# Shaping a minibinder for a DUF424 protein

A glutamate lies on one strand of the target, an acidic side chain in a neighbourhood rich in tyrosine and phenylalanine. The target is a DUF424 domain-containing protein from Candidatus Marsarchaeota group 2, possibly one domain of it. Every structure and outcome discussed here is computed, and none is measured.

Target sequence: MVNRFTSEEATYVVVCEEALVNKELEKGFFVDPRYFGGIQTDLDNALITAKEADYATLLGNRVVERAISLGICSPLSIRRIGKIMYAEVARV

Starting 69-residue minibinder: QPIYYLFFYAKGVKKEIPAQPIFSKSSKELSDKEFEKAVREFLKAKREGVKEVAEESGSKEVIIFLEIQ

Structure prediction before any mutation:
């Protein structure tokens, strides 16, 4: 799933594994489809979109693992919500 | 109820700011309009935090993460 938010100041992209959308994760984390949803797309196309954005939110183990392998995010920025990896990315 | 914070780090500079509650169960109680406002505020906070840390540190590499406290 990929969602895009654009303003005059910046472009923001959210990439989330489809299976997680609308689910409650550990620690009270809700994967609200209004933020994490959007358009169904393949993982690599979603991550290309995220790489082109100014900021990105990545949720899901496969999403984050692939993003690291593509050089989109640093392993140092990875956090976990339970067993699910989560990352925030900025292109400065 | 957990509170989420955005943390920003670069070259020994760090900042933290409270995040909007778009990641909690209570977000289900927000209308679509209220949720859009909360999203805009979260995205603005992320952008401003990155700019502040990058400017203060002189670094273009800012690490961001969300943490529960």
């Amino acid at each position: 799933m990929v969602n895009r938010f654009t303003s005059e100041e910046a472009t923001y992209v959210v990439v989330c594994e489809e299976a997680l959308v609308n689910k409650e994760l550990e620690k009270g984390f809700f994967v609200d489809p209004r933020y994490f949803g959007g358009i169904q797309t393949d993982l690599d196309n979603a991550l290309i979109t995220a790489k082109e954005a100014d900021y990105a939110t990545l949720l899901g183990n496969r999403v984050v693992e692939r993003a690291i392998s593509l050089g989109i995010c640093s392993p140092l920025s990875i956090r976990r919500i339970g067993k699910i990896m989560y990352a925030e990315v900025a292109r400065v | 109820q957990p509170i989420y914070y955005l943390f920003f780090y670069a070259k020994g500079v760090k900042k933290e700011i409270p995040a909007q509650p778009i990641f909690s169960k209570s977000s289900k109680e927000l209308s679509d309009k209220e949720f859009e406002k909360a999203v805009r505020e979260f995205l603005k906070a992320k952008r401003e935090g990155v700019k502040e840390v990058a400017e203060e540190s002189g670094s273009k590499e800012v690490i961001i993460f969300l943490e529960i406290q």

That glutamate is the target's Glu88. The binder approaches the site with a loop, two helices and its strands. Each mutant is built on the current lead, the best design so far, and compared with it.

## 1. Y4F, K46V and V62I

What happens when Y4F and V62I, in the binder's strands, accompany K46V in its second helix? The mutant is predicted to be harmless and is set aside. Phe4 still touches target Phe29 but cannot hydrogen-bond to the Lys27 backbone. Val46 keeps target Tyr55 while giving up the Thr57 hydrogen bond and Glu88 salt bridge, and Ile62 still meets target Val92. New contacts, including a salt bridge from binder Arg47 to target Glu9, may compensate.

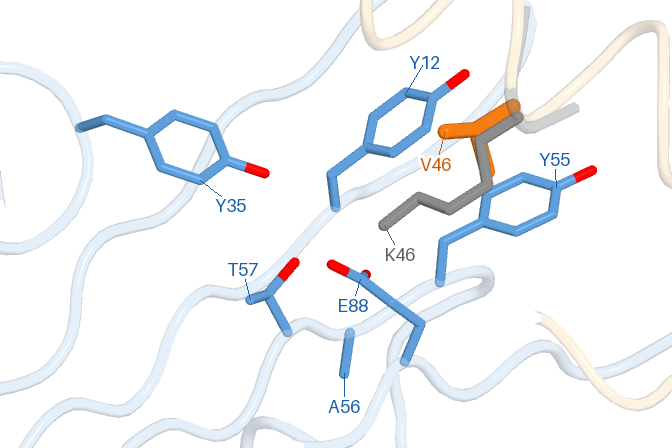
K46V near Tyr55, Thr57 and Glu88, with the old side chain gray, the new one orange and target residues blue. The close-ups each come from a single predicted structure, whose polar contacts are dashed; some don't hold up in repeat predictions, and the text doesn't count them.

## 2. K46L, K60S and F65K

And K46L, combined with K60S in a loop and F65K in the third strand? Predicted binding is about the same, so the starting design remains the current lead. Leu46 rests against target Glu88 without lysine's polar bonds, Ser60 settles against target Val92, and Lys65 leaves target Arg79. Again, the salt bridge at position 46 looks dispensable, at least in this company.

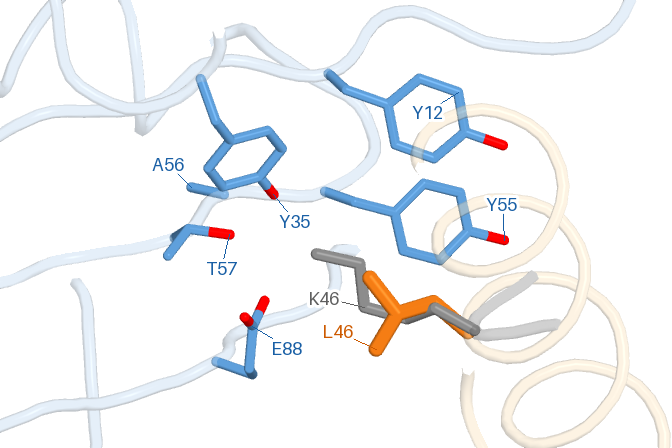
K46L beside target Tyr55, Thr57 and Glu88.

## 3. K28R

Does K28R, exchanging one positive residue for another in the first helix, matter? The score is essentially level, and the mutation is not kept. Arg28 stays against target Phe30 but loses the salt bridge to Glu24, suggesting that this charge pair contributes little.

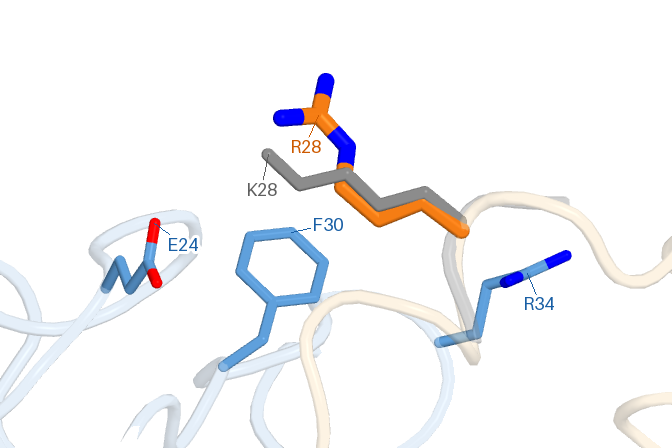
K28R with target Glu24, Phe30 and Arg34.

## 4. F23L

What does F23L do in the loop before the first helix? Predicted binding is much stronger, and this mutant becomes the current lead. Like phenylalanine, Leu23 nestles among target Phe29, Tyr35 and Phe36 and shares a backbone hydrogen bond with Phe30. It also reaches target Tyr86, while binder Pro2 and Tyr4 settle against target Lys27. A branched side chain probably fits this aromatic pocket more comfortably than a rigid ring.

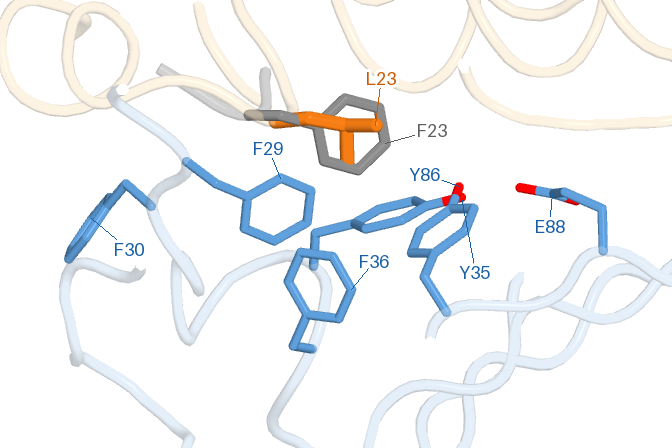
F23L among target Phe29, Tyr35, Phe36 and Tyr86.

## 5. A54T

How does the second helix take A54T? The mutation is predicted to be harmless, but is not adopted. Ala54 only grazes target Val92, and threonine finds no lasting partner, so little seems to be at stake here.

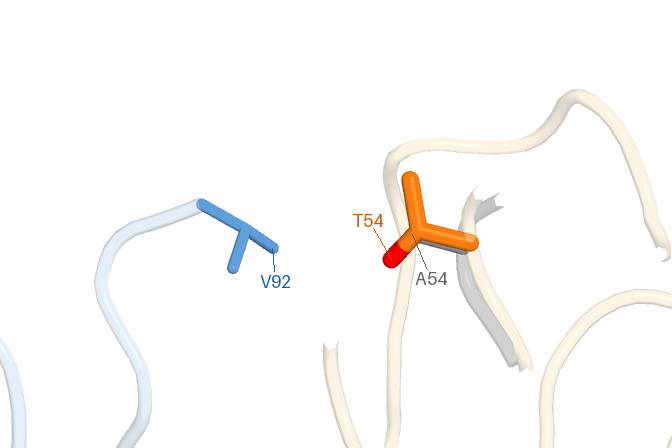
A54T near target Val92.

## 6. R40Y

What about R40Y, earlier in that helix? Predicted binding hardly moves, and the current lead stands. Neither arginine nor tyrosine holds a steady contact with the target, which probably explains the indifference.

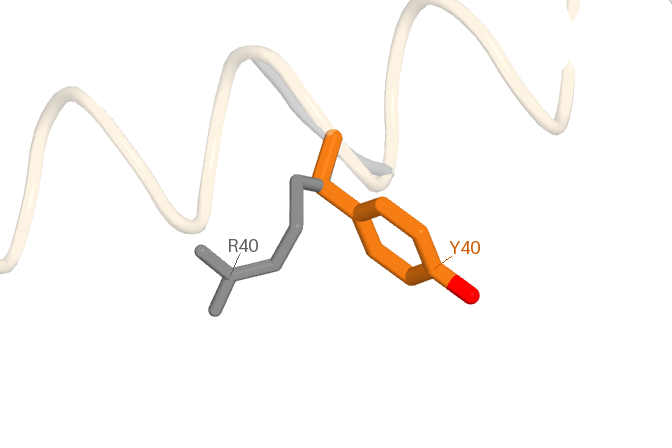
R40Y, with no target residue close enough to be drawn.

## 7. Y4P, K11G and K60S

What follows from Y4P in the first strand, with K11G and K60S in loops? The mutant is superior by the score, and all three mutations enter the current lead. Pro4 abandons tyrosine's contacts with target Glu26, Lys27 and Phe29. Position 11 stays clear of the target, and position 60 still only brushes Val92. Meanwhile, binder Ile68 gains target Phe29 and Ile81. Perhaps removing the tyrosine lets the binder's end settle there, but no single mutation can take the credit.

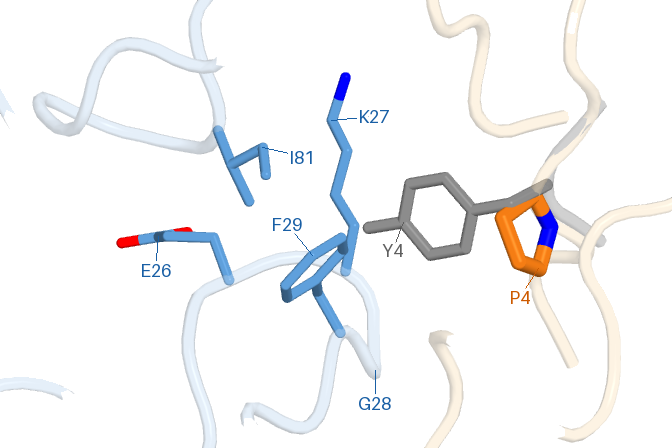
Y4P near target Glu26, Lys27 and Phe29.

## 8. P21K, R40Y and F65K

Suppose the loop mutation P21K joins R40Y and F65K? The combination is predicted to be harmless and goes no further. Position 21 touches nothing steadily, before or after. Tyr40 now leans on target Phe5, while Lys65 loses phenylalanine's packing against target Ser77 and Arg79. The gain and loss may cancel, or both may be minor.

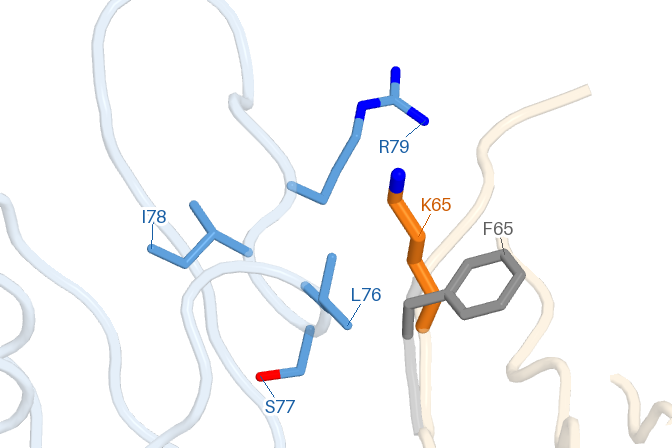
F65K beside target Leu76, Ser77, Ile78 and Arg79.

## 9. R40Y

How does R40Y fare alone in this newer background? It is expected neither to help nor to hurt, and is left out. Tyrosine reaches target Phe5, which arginine does not. Aromatic rings pair naturally, but this extra contact evidently adds little by itself.

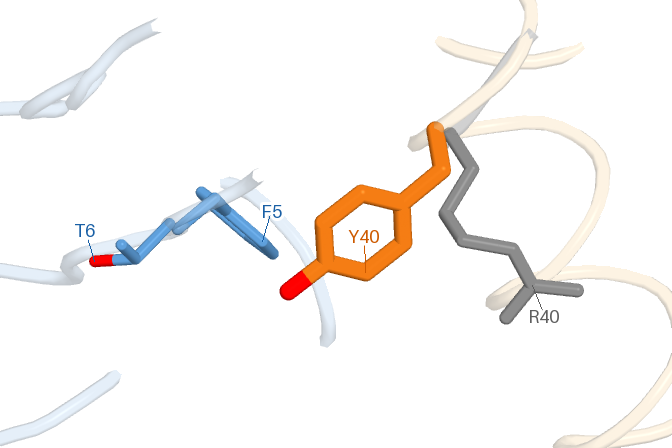
R40Y next to target Phe5 and Thr6.

## 10. L66E

What is the effect of L66E in the third strand? It is predicted to destabilize the complex severely and is rejected. Leu66 lies against target Phe29, Ile81 and Tyr86. Glutamate forfeits that packing and, despite a backbone hydrogen bond to Tyr86, brings its negative charge close to target Glu88. Lost hydrophobic contact and charge repulsion probably both contribute.

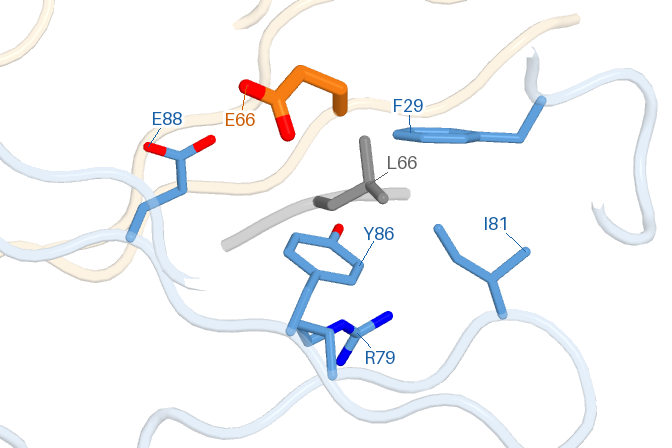
L66E among target Phe29, Ile81, Tyr86 and Glu88.

## 11. L23A, F65H and E67I

Where do L23A in the loop and F65H and E67I in the third strand take us? The mutant is far inferior by the score, so the current lead holds. Ala23 keeps target Phe29, Phe36 and the backbone bond, but falls short of Tyr35 and Tyr86. His65 retains target Arg79 while losing Ser77, and position 67 remains only lightly against Arg79. An underfilled aromatic pocket is the likeliest cause, though L23A is not tested alone.

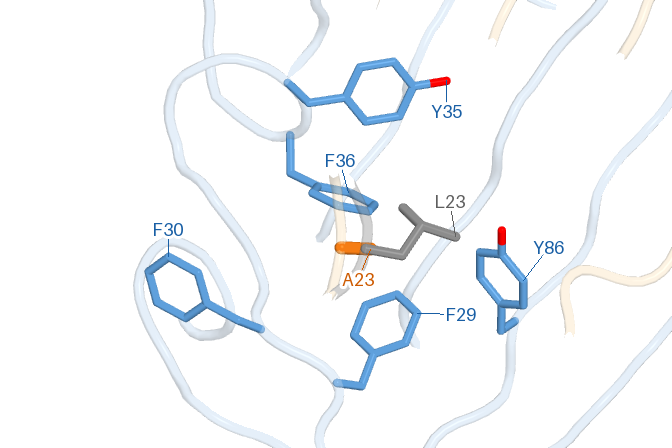
L23A facing target Phe29, Tyr35, Phe36 and Tyr86.

## 12. L6E, K44Q and V62I

What of L6E in the first strand, K44Q in the second helix and V62I? Predicted binding is much weaker, and none is retained. Leu6 rests on target Glu88, whereas Glu6 has no stable contact. Position 44 stays at the fringe near target Tyr12, and Ile62 preserves the contact with target Val92. Since V62I appears in an earlier harmless mutant, suspicion falls mainly on replacing a hydrophobic neighbour of Glu88 with another acid.

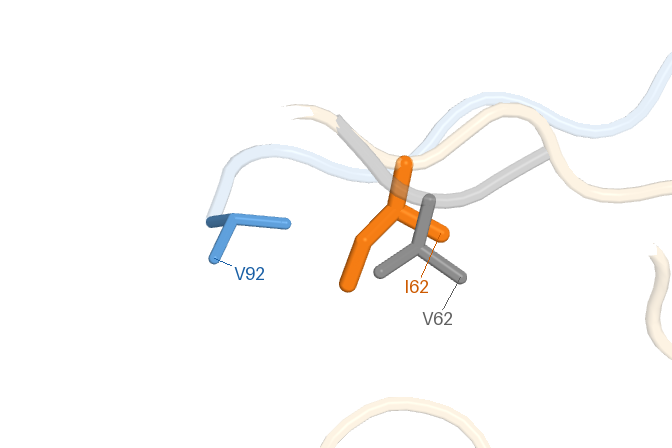
V62I against target Val92.

## 13. K46R

How is K46R, which preserves the positive charge, received? It is predicted to be very harmful and is discarded. Arg46 keeps the bonds to target Thr57 and Glu88, adds a hydrogen bond to the Ala56 backbone, and loses packing on Tyr12. These contacts do not explain so large a drop. Because valine and leucine are tolerated in earlier combinations, the bulky guanidinium group may simply fit poorly.

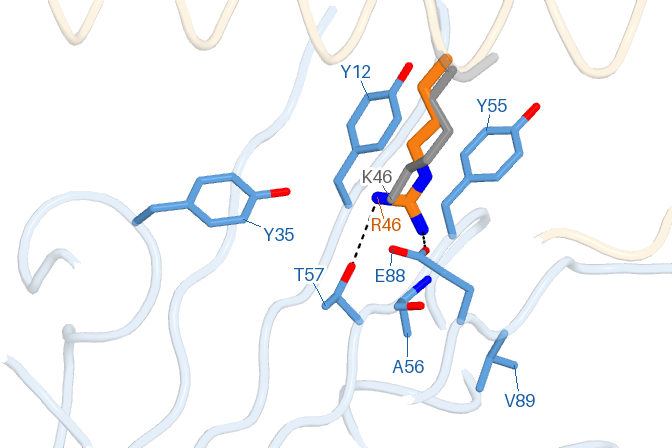
K46R with target Tyr12, Ala56, Thr57 and Glu88.

## 14. S31M, I64E and L66F

What happens with S31M in a loop, plus I64E and L66F in the third strand? Together they are expected to hurt badly, and the current lead is unchanged. Position 31 still just skims target Arg34. Glu64 loses target Ala90 and puts like charge beside Glu88, while Phe66 keeps target Phe29 and Tyr86 but loses Ile81. Repulsion and poorer packing are both plausible, and this mutant cannot separate them.

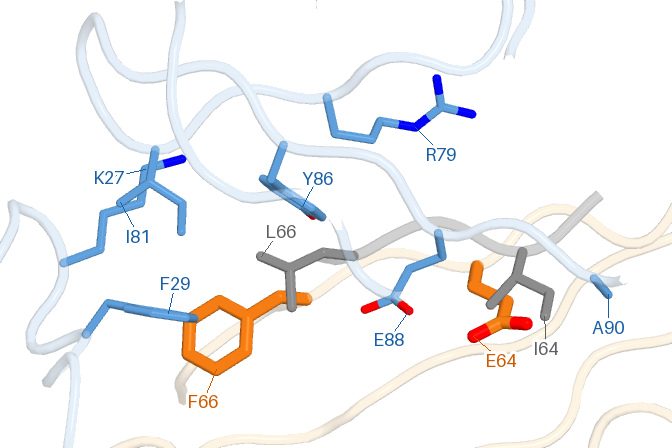
L66F and I64E with target Phe29, Ile81, Tyr86, Glu88 and Ala90.

## 15. F65L

Does F65L, between those two strand positions, make a difference? Predicted binding is practically unchanged, and phenylalanine stays. Leucine covers the same target residues, Ser77 and Arg79. Together with the tolerated lysine, this suggests that position 65 needs no ring.

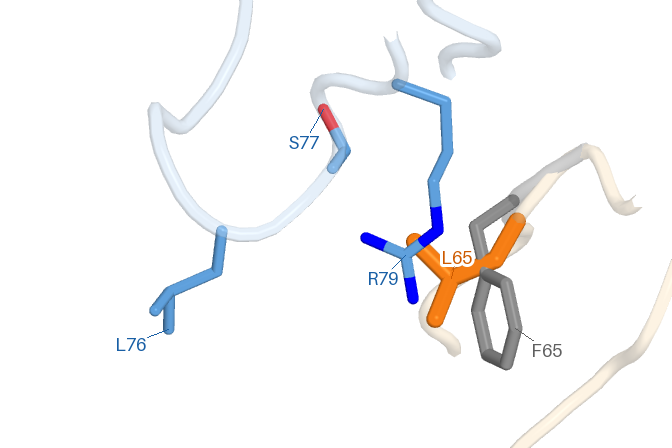
F65L beside target Leu76, Ser77 and Arg79.

## 16. I64F

And I64F, a larger hydrophobic residue next door? It is predicted to destabilize the complex greatly and is dropped. Phe64 keeps target Glu88 and Ala90 and adds Val89. Elsewhere, however, binder Pro2, Leu6 and Leu23 lose target Lys27, Glu88 and Tyr86, respectively. The ring may be too large, nudging the surrounding interface out of place.

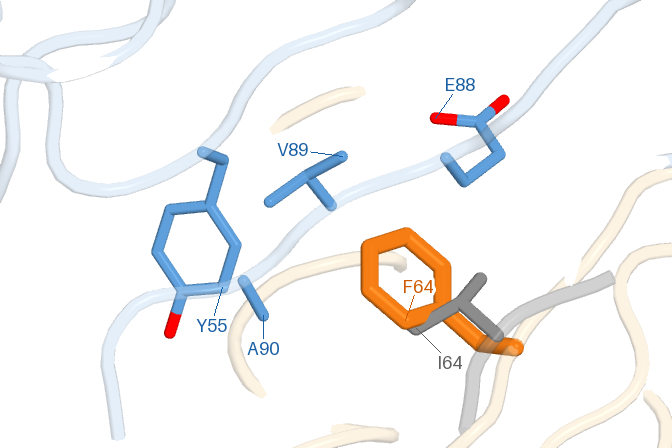
I64F among target Tyr55, Glu88, Val89 and Ala90.

## 17. Q20T, P21K and R40Y

What do the loop mutations Q20T and P21K give alongside R40Y? Predicted binding is stronger, and this mutant takes over as the current lead. Tyr40 again meets target Phe5, but positions 20 and 21 make no steady contact in either form. Binder Ser27 gains packing on target Asp32, while Leu23 loses target Tyr86. R40Y alone is neutral, so an adjustment of the loop may be involved, but the contacts leave the gain unexplained.

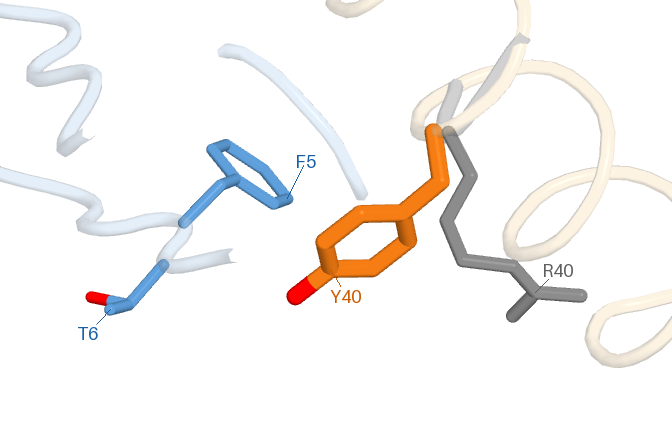
R40Y near target Phe5 and Thr6.

## 18. Y40M

What if Y40M replaces the newly installed tyrosine? The swap is predicted to be harmless, and Tyr40 is retained. Methionine lies against target Phe5 too, so a flexible hydrophobic chain appears to serve as well as a ring.

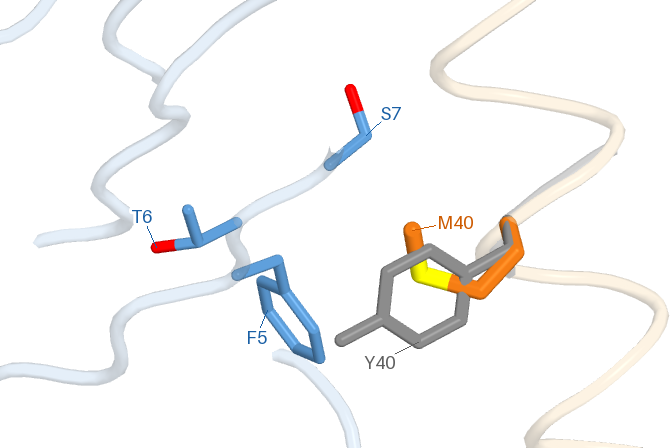
Y40M beside target Phe5, Thr6 and Ser7.

## 19. K25Y, V39F and F65E

How do K25Y and V39F in the helices combine with F65E? The mutant is markedly inferior by the score and is not taken up. Tyr25 preserves the contact with target Glu24 and the backbone bond to Gly28. Phe39 still meets target Phe5 and Tyr35, and Glu65 adds a salt bridge to target Arg79. Yet binder Pro2, Leu6 and Ser27 lose packing contacts. Crowding by Phe39 is one possibility, but the responsible mutation is not isolated.

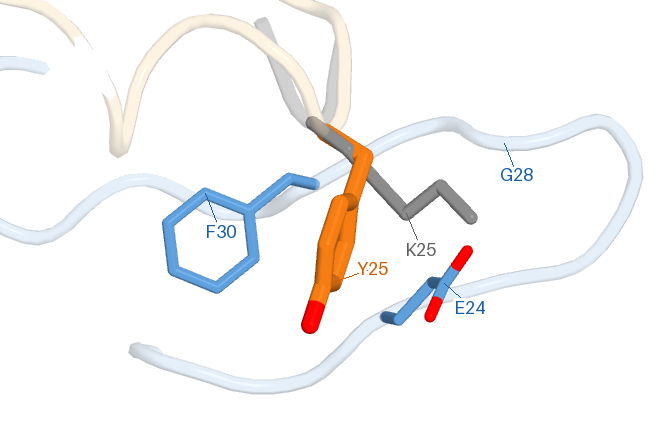
K25Y with target Glu24, Gly28 and Phe30.

## What the target wants

The best design is the mutant from trial 17, which carries Y4P, K11G, Q20T, P21K, F23L, R40Y and K60S. It is far superior to the start by the score, and its interface is predicted with confidence.

Final sequence: QPIPYLFFYAGGVKKEIPATKILSKSSKELSDKEFEKAVYEFLKAKREGVKEVAEESGSSEVIIFLEIQ

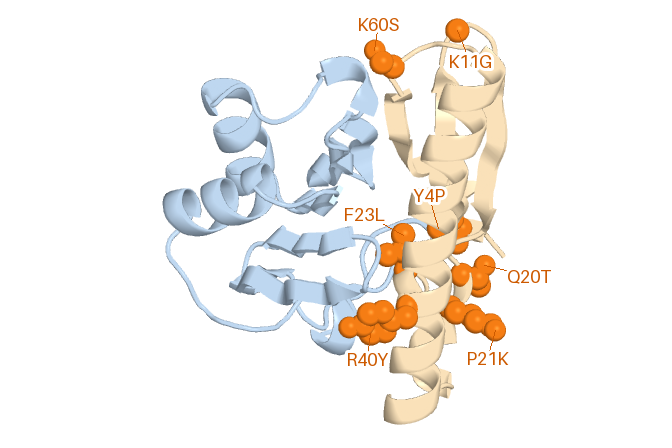
The final complex, with the target pale blue, the binder pale orange and side chains that differ from the start as orange spheres.

The predictions favor medium-sized, branched hydrophobic side chains at the heart of the interface. Leucine at binder position 23 suits the pocket formed by target Phe29, Tyr35 and Phe36 much better than phenylalanine, and alanine is probably too small. Leu66 covers target Phe29, Ile81 and Tyr86, while Ile64 and, less certainly, Leu6 suit the surface around target Glu88.

Along the second helix, the models place binder Phe35, Val39 and Leu43 against target Tyr35, with Lys46 bonding to target Thr57 and Glu88. Binder Ser27 and Asp32 supply polar links to target Asp32 and Arg34. Most of these positions are not varied alone, so their exact needs remain open. Binder positions 28, 40, 54 and 65 tolerate substitution.

The predictions argue against arginine at binder position 46, phenylalanine at 64, and acids near target Glu88, most clearly at 66 and possibly at 6 and 64. An added ring contact or hydrogen bond does not by itself improve predicted binding: this target appears to reward side chains that fit the available space.